Substitutions in a nanobody directed at a TfoX/Sxy family protein

The starting design was a 125-residue nanobody that took up no well-defined position on its target, a TfoX/Sxy family protein from Acuticoccus. All structures and binding effects described here were predicted by computer, not measured in a laboratory.

Target sequence: MTEADVRELFAPVTPVTVRRMFGGLGVYGEAGIFALVAHGELFMKVDGETRDAFEAAGSTPFVYDGSGKTVTMPYMRLPAEAFDDEERLVAFTRLALAAAARAPARPRRSARGAR

Starting nanobody sequence: QVQLVESGGGSVQAGGSLRLSCAASGTTLSNWDVGWFRQAPGKEREGVAALITLIDKSYYADSVKGRFTVSLDNAKNTVYLQMNSLKPEDTALYYCAAVSSKEFDGMPEEAFDYWGQGTQVTVSA

Residues were numbered sequentially along each chain, without an antibody numbering scheme. Each design was made from, and compared with, the best so far, called the current lead.

The first design changed the binder's aspartate 56 to glutamine, in the CDR2 loop, where no contacts could yet be assigned. Incorporating this substitution was predicted to reduce affinity. The binder still lacked a reliable pose, so contacts offered no explanation.

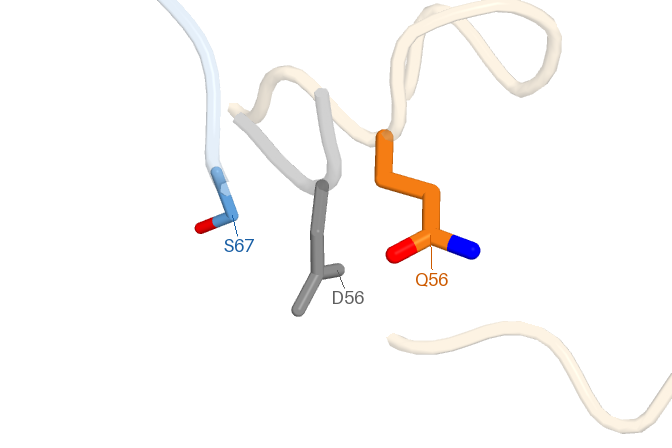
Aspartate 56 to glutamine near target Ser67, with the old side chain gray, the new one orange and target residues blue. In every panel, a dashed line is a polar contact in that particular model; the text counts only contacts that most of the models share.

Another design changed the same aspartate 56 to glycine. Predicted affinity declined from that of the current lead, and the pose remained uncertain. Both replacements removed a short, charged side chain that may have helped shape the loop.

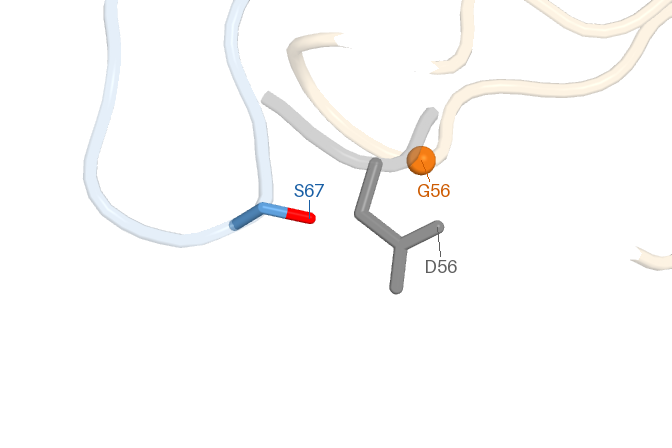
Aspartate 56 to glycine near target Ser67.

Three CDR3 residues, also without assignable contacts, were changed together: aspartate 105 to threonine, proline 108 to glutamate and aspartate 113 to leucine. When introduced into this binder, they greatly improved predicted binding, and the design became the current lead. A defined pose appeared. Thr105 hydrogen-bonded to target Arg106, Glu108 lay against target Ile33, and Leu113 rested on target Arg106 and Arg109, forming a backbone-to-backbone hydrogen bond with the latter. Removing proline may have let the loop reshape, while leucine suited the hydrocarbon stems of the arginines, but no one substitution could be credited.

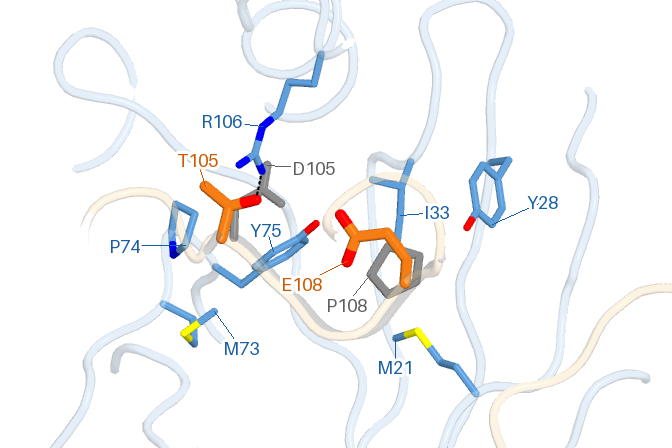
Aspartate 105 to threonine and proline 108 to glutamate, with target Ile33, Pro74 and Arg106.

The next design combined leucine 54 to glutamate, phenylalanine 104 to isoleucine and threonine 105 to glutamate. Leu54 had grazed target Lys69 and Val71, Phe104 had covered target Tyr64, Val71 and Met73, and Thr105 had bonded to target Arg106. With the current lead as the baseline, these substitutions sharply lowered predicted affinity. The pose became unreliable, perhaps because the shorter, branched isoleucine fitted that hydrophobic patch poorly, or because the new charges were unwelcome.

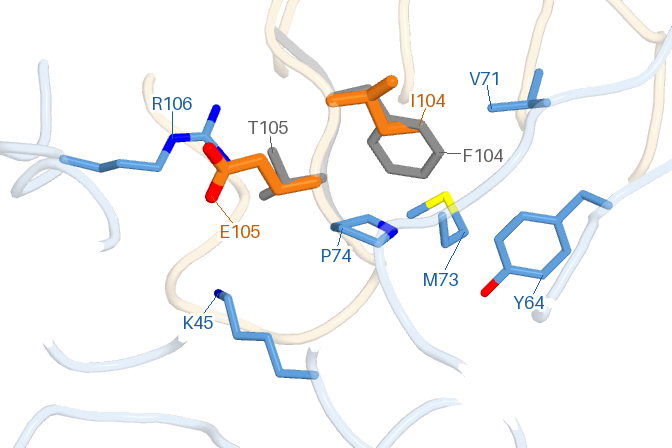
Phenylalanine 104 to isoleucine and threonine 105 to glutamate, with target Tyr64, Val71, Met73 and Arg106.

Tyrosine 114 to leucine replaced a CDR3 ring that lay against target Arg109 and Ser110. When it was applied, contact with the target was predicted to weaken. Leu114 only brushed target Arg109, and Leu113 lost its packing there, although Leu54 gained contact with target Lys69. A flat aromatic ring probably suited the arginine's planar, charged tip better.

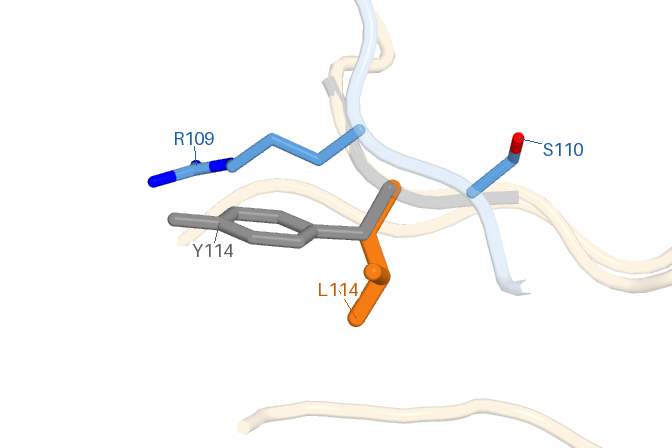
Tyrosine 114 to leucine, with target Arg109 and Ser110.

Alanine 111 to tyrosine altered a CDR3 residue in light contact with target Arg106. Introducing it into the binder lowered predicted affinity severely. No dependable pose remained, suggesting that there was little room beyond alanine's methyl group.

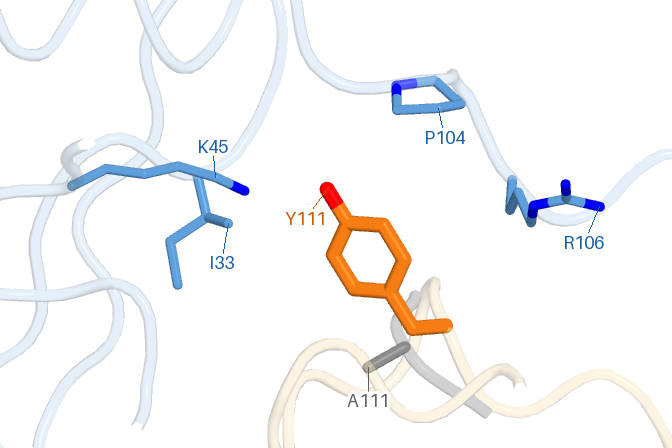
Alanine 111 to tyrosine, with target Ile33, Lys45 and Arg106.

Tyrosine 59 to glutamine was then combined with leucine 113 to lysine and tyrosine 114 to methionine. Tyr59, in CDR2, had touched target Tyr64, while the other two had engaged the target's Arg106, Arg109 and Ser110. Incorporating the three was predicted to reduce affinity greatly. Gln59 still reached target Tyr64, but Lys113 and Met114 made no lasting contacts, and the binder's Glu103 lost a salt bridge to target Arg109. The arginine-rich tail may have repelled the lysine.

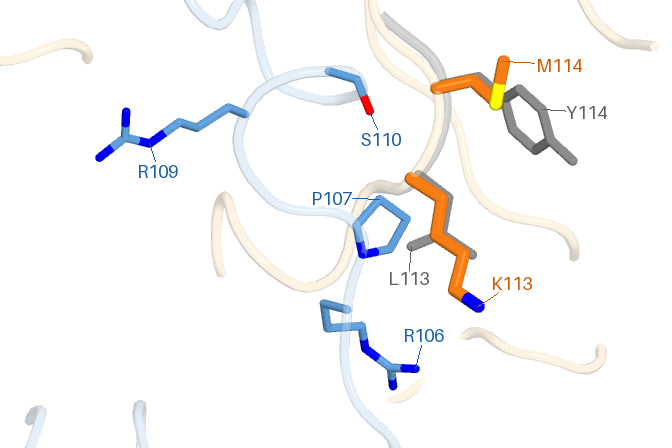
Leucine 113 to lysine and tyrosine 114 to methionine, with target Arg106, Arg109 and Ser110.

Another design carried methionine 107 to valine, glutamate 108 to tyrosine and tyrosine 114 to leucine. Met107 had bridged target Phe22 and Tyr64, Glu108 had met target Ile33, and Tyr114 had lain on target Arg109 and Ser110. Predicted affinity showed a steep decline from the current lead, and the pose dissolved. Leu114 alone had cost less, which implicated the other substitutions; valine was perhaps too short to span the two rings.

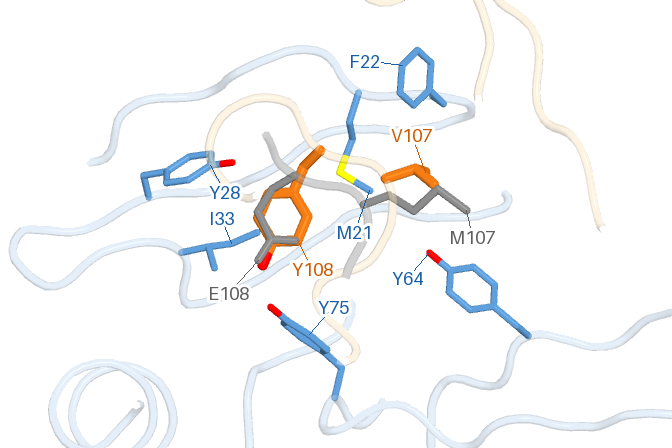
Methionine 107 to valine and glutamate 108 to tyrosine, with target Phe22, Ile33 and Tyr64.

Alanine 50 to phenylalanine, phenylalanine 104 to isoleucine and alanine 111 to tryptophan came next. The binder's two alanines had adjoined target Phe22 and Arg106 respectively, and Phe104 had covered target Tyr64, Val71 and Met73. When introduced into this binder, the set badly impaired predicted binding. No pose could be trusted. Crowding was a likely cause, consistent with the earlier tyrosine at position 111.

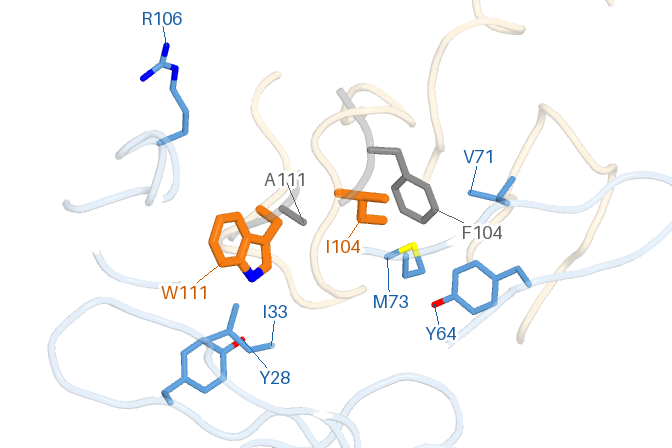
Phenylalanine 104 to isoleucine and alanine 111 to tryptophan, with target Tyr64, Met73 and Arg106.

A further CDR3 design changed serine 101 to alanine, lysine 102 to glutamate and phenylalanine 104 to methionine. Only Phe104 had made steady contacts, with target Tyr64, Val71 and Met73. With the current lead as the baseline, the substitutions raised predicted affinity, and all were carried forward. Met104 kept target Tyr64 and Met73, Ala101 skimmed target Val71, and Glu102 made no steady contact. Leu54, Tyr59 and Thr105 gained packing on target Lys69, Phe22 and Pro74 respectively, while Glu44 lost a salt bridge to target Arg19 and Leu113 left target Arg109. Flexible methionine may have let the loops settle closer, though its contribution was not isolated.

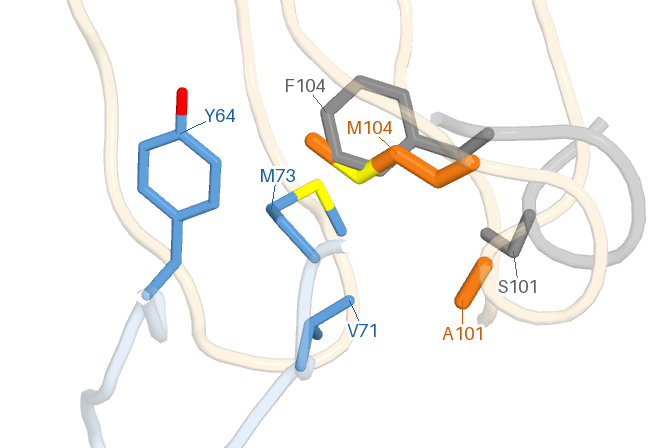
Phenylalanine 104 to methionine and serine 101 to alanine, with target Tyr64, Val71 and Met73.

Leucine 54 to isoleucine and aspartate 56 to phenylalanine were combined with glutamate 108 to proline. The old residues had rested on target Lys69, grazed target Ser67 and met target Ile33 respectively. When these were applied, contact with the target was predicted to weaken drastically. The pose became uncertain. Restoring the original proline may have constrained CDR3, but the CDR2 substitutions could also have been responsible.

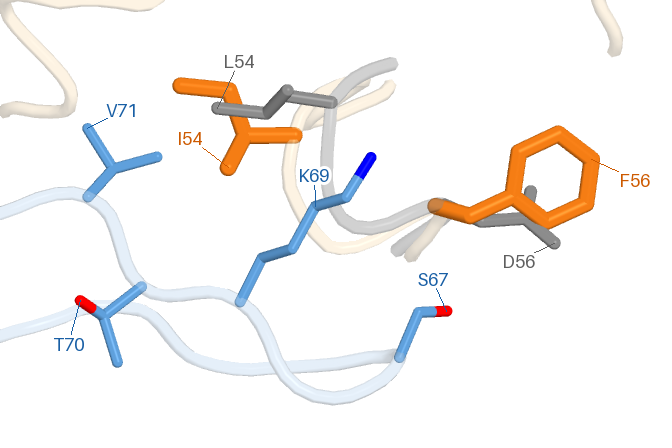
Leucine 54 to isoleucine and aspartate 56 to phenylalanine, laid onto the earlier design's pose, with target Ser67, Lys69 and Val71.

The next design changed isoleucine 55 to glycine, aspartate 56 to tryptophan and methionine 104 to isoleucine. Ile55 had nestled against target Tyr64, Asp65, Gly66 and Lys69, with a backbone hydrogen bond to target Ser67. Asp56 had brushed that serine, and Met104 had touched target Tyr64 and Met73. Introducing the set lowered predicted affinity greatly and left no reliable pose. Glycine presumably vacated a well-filled niche, although the three effects could not be separated.

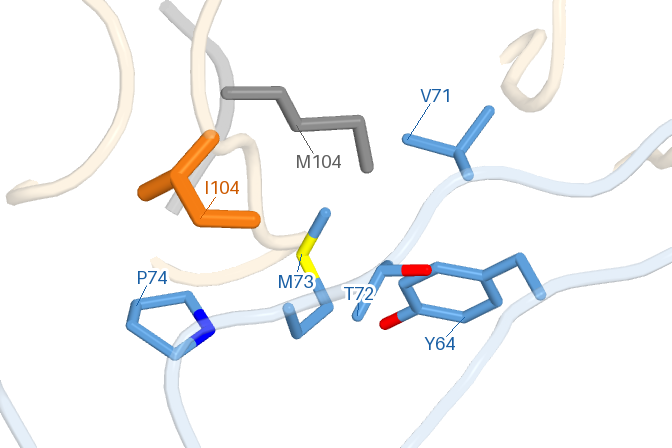
Methionine 104 to isoleucine, laid onto the earlier design's pose, with target Tyr64, Val71 and Met73.

Isoleucine 52 to valine, isoleucine 55 to leucine and threonine 105 to leucine followed. Ile52 had touched target Tyr64, Ile55 had occupied the niche beside it, and Thr105 had packed on target Pro74 and hydrogen-bonded to target Arg106. Incorporating these substitutions was predicted to reduce affinity steeply. The binder again had no clear position, suggesting that exact shape, or the threonine hydroxyl, mattered beyond hydrophobicity.

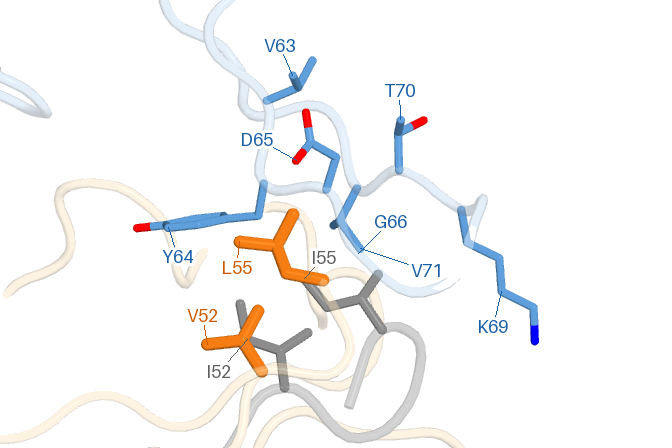
Isoleucine 55 to leucine and isoleucine 52 to valine, laid onto the earlier design's pose, with target Tyr64, Gly66 and Lys69.

Tyrosine 59 to histidine replaced a binder ring that now contacted both target Phe22 and Tyr64. Predicted affinity fell far below that of the current lead. His59 retained only target Tyr64, and new contacts elsewhere, including Ile55 and Met104 with target Val71, did not compensate. The smaller, more polar ring apparently could not bridge both aromatic partners.

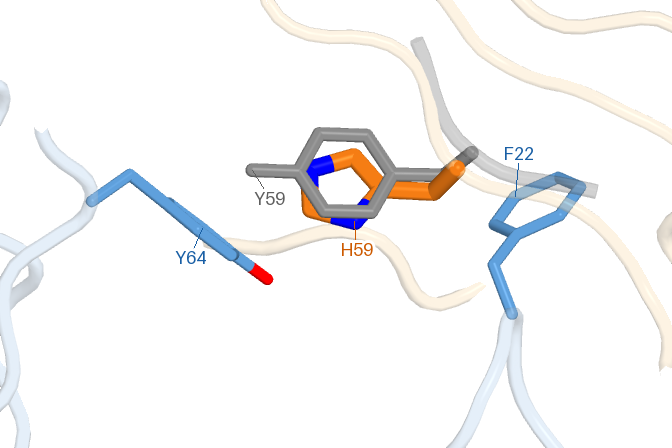
Tyrosine 59 to histidine, with target Phe22 and Tyr64.

Aspartate 33 to leucine altered a CDR1 residue with no steady target contact. When introduced into this binder, it improved predicted binding, giving a new current lead. Leu33 made no steady contact either, but Tyr59, Glu108 and Phe112 gained packing on target Gly23, Met21 and Phe22 respectively, while Lys57 lost a hydrogen bond to the backbone of target Asp65. The benefit seemed indirect, perhaps arising from better hydrophobic support for the binding loops.

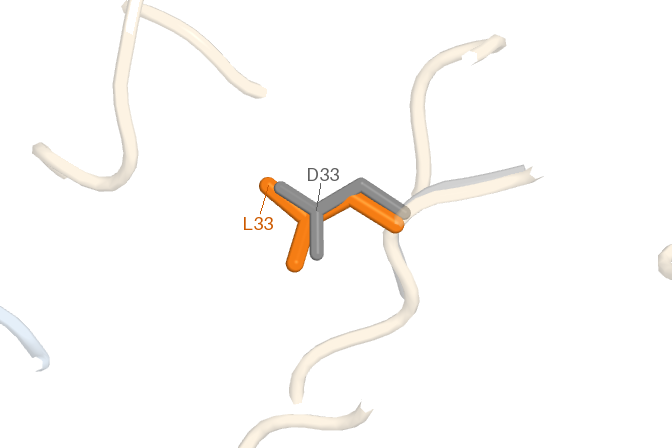
Aspartate 33 to leucine, with no target residue close enough to be drawn.

Alanine 50 to lysine was joined with methionine 104 to leucine and methionine 107 to tryptophan. Ala50 had abutted target Phe22, Met104 had contacted target Tyr64 and Met73, and Met107 had spanned target Phe22 and Tyr64. With the current lead as the baseline, the set sharply lowered predicted affinity. The pose was lost, plausibly because charge and bulk were forced into a tight, nonpolar region.

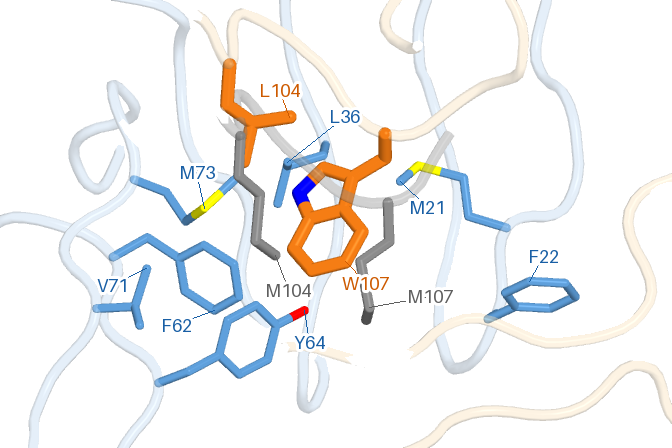
Methionine 107 to tryptophan and methionine 104 to leucine, with target Phe22, Tyr64 and Met73.

Another design changed isoleucine 52 to leucine, tyrosine 59 to leucine and glutamate 110 to tryptophan. Ile52 had touched target Tyr64, and Tyr59 target Phe22, Gly23 and Tyr64. Glu110 had formed a salt bridge with target Arg19 and a hydrogen bond with target Tyr28. When these were applied, contact with the target was predicted to weaken greatly. Both leucines kept their aromatic partners, but Trp110 lay against target Arg106 instead, and Met104 left target Tyr64. Losing Glu110's polar bonds probably contributed, even though the binder's Glu44 now paired with target Arg19.

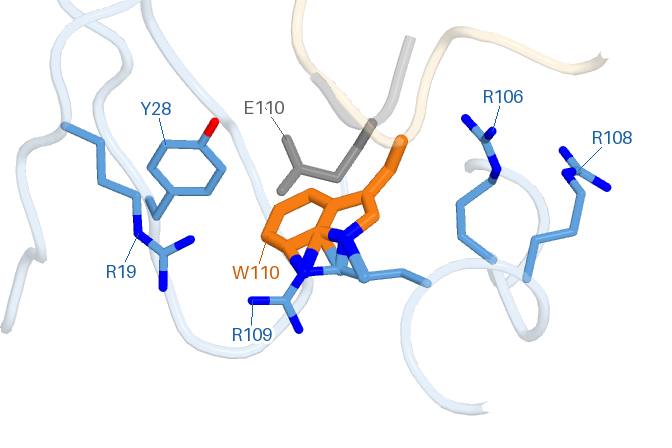
Glutamate 110 to tryptophan, with target Arg19, Tyr28 and Arg106.

Aspartate 56 to glutamate lengthened a binder side chain that only grazed target Ser67. Introducing it lowered predicted affinity greatly. Glu56 made the same light contact, and Thr105 even gained a backbone hydrogen bond to target Tyr75, so contacts did not explain the loss. Taken with the glutamine and glycine results, it suggested that CDR2 needed aspartate's particular geometry, not merely its charge.

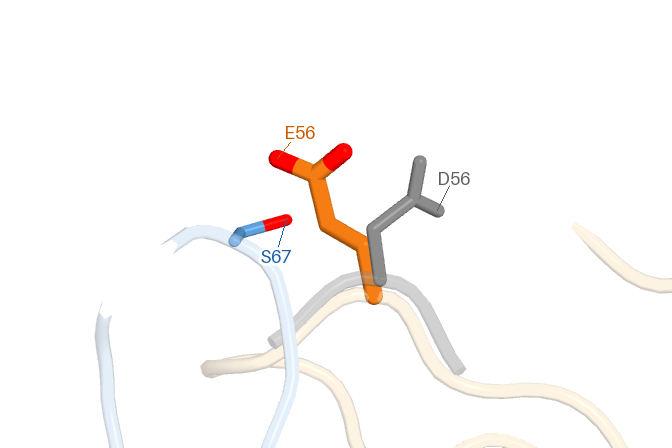
Aspartate 56 to glutamate near target Ser67.

Leucine 54 to proline, glutamate 109 to valine and leucine 113 to tyrosine were tested together. Leu54 had rested on target Lys69 and Leu113 on target Arg106, while Glu109 had no steady partner. Incorporating them was predicted to reduce affinity severely. Pro54 scarcely reached target Lys69, Val109 found no partner, and Tyr113 stayed on target Arg106. Tyr59, Glu103 and Glu108 lost contacts with target Gly23, Arg106 and Met21 respectively, suggesting that both loops had shifted.

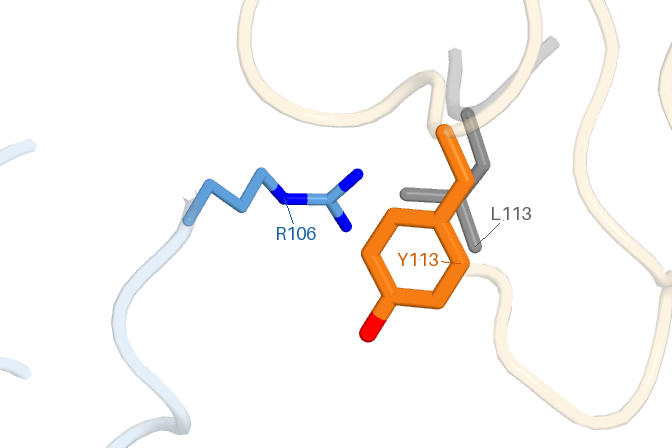
Leucine 113 to tyrosine, with target Arg106.

The best design overall was therefore the one that added Leu33 to the retained Ala101, Glu102, Met104, Thr105, Glu108 and Leu113. It had a confidently modelled interface and was predicted to bind far better than the starting design.

Final nanobody sequence: QVQLVESGGGSVQAGGSLRLSCAASGTTLSNWLVGWFRQAPGKEREGVAALITLIDKSYYADSVKGRFTVSLDNAKNTVYLQMNSLKPEDTALYYCAAVSAEEMTGMEEEAFLYWGQGTQVTVSA

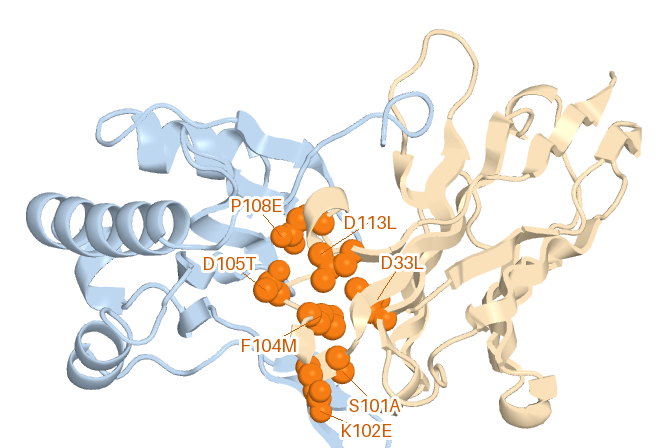
The whole final complex, with the target pale blue, the binder pale orange and side chains that differ from the start as orange spheres.

The predictions favored a binder that enclosed target Phe22 and Tyr64 with closely fitted, largely nonpolar side chains. The binder's Phe37, Ala50 and Phe112 met the first, Ile52, Ile55 and Met104 met the second, and Tyr59 and Met107 bridged both. Around this core, the favored design placed Glu110 against target Arg19 and Tyr28, Glu108 on target Met21 and Ile33, Thr105 on target Pro74 and Leu54 on target Lys69. It held target Arg106 through Leu113 packing and backbone hydrogen bonds from Glu103 and Ala111.

Single substitutions supported leucine at binder position 33, aspartate at 56, tyrosine at 59 and 114, and a small residue at 111. Less certainly, since the evidence came from combinations, the predictions favored methionine or phenylalanine at 104, and disfavored bulk at 50, a shorter or bulkier residue at 107, proline at 108, lysine at 113 and replacement of Ile55 or Glu110.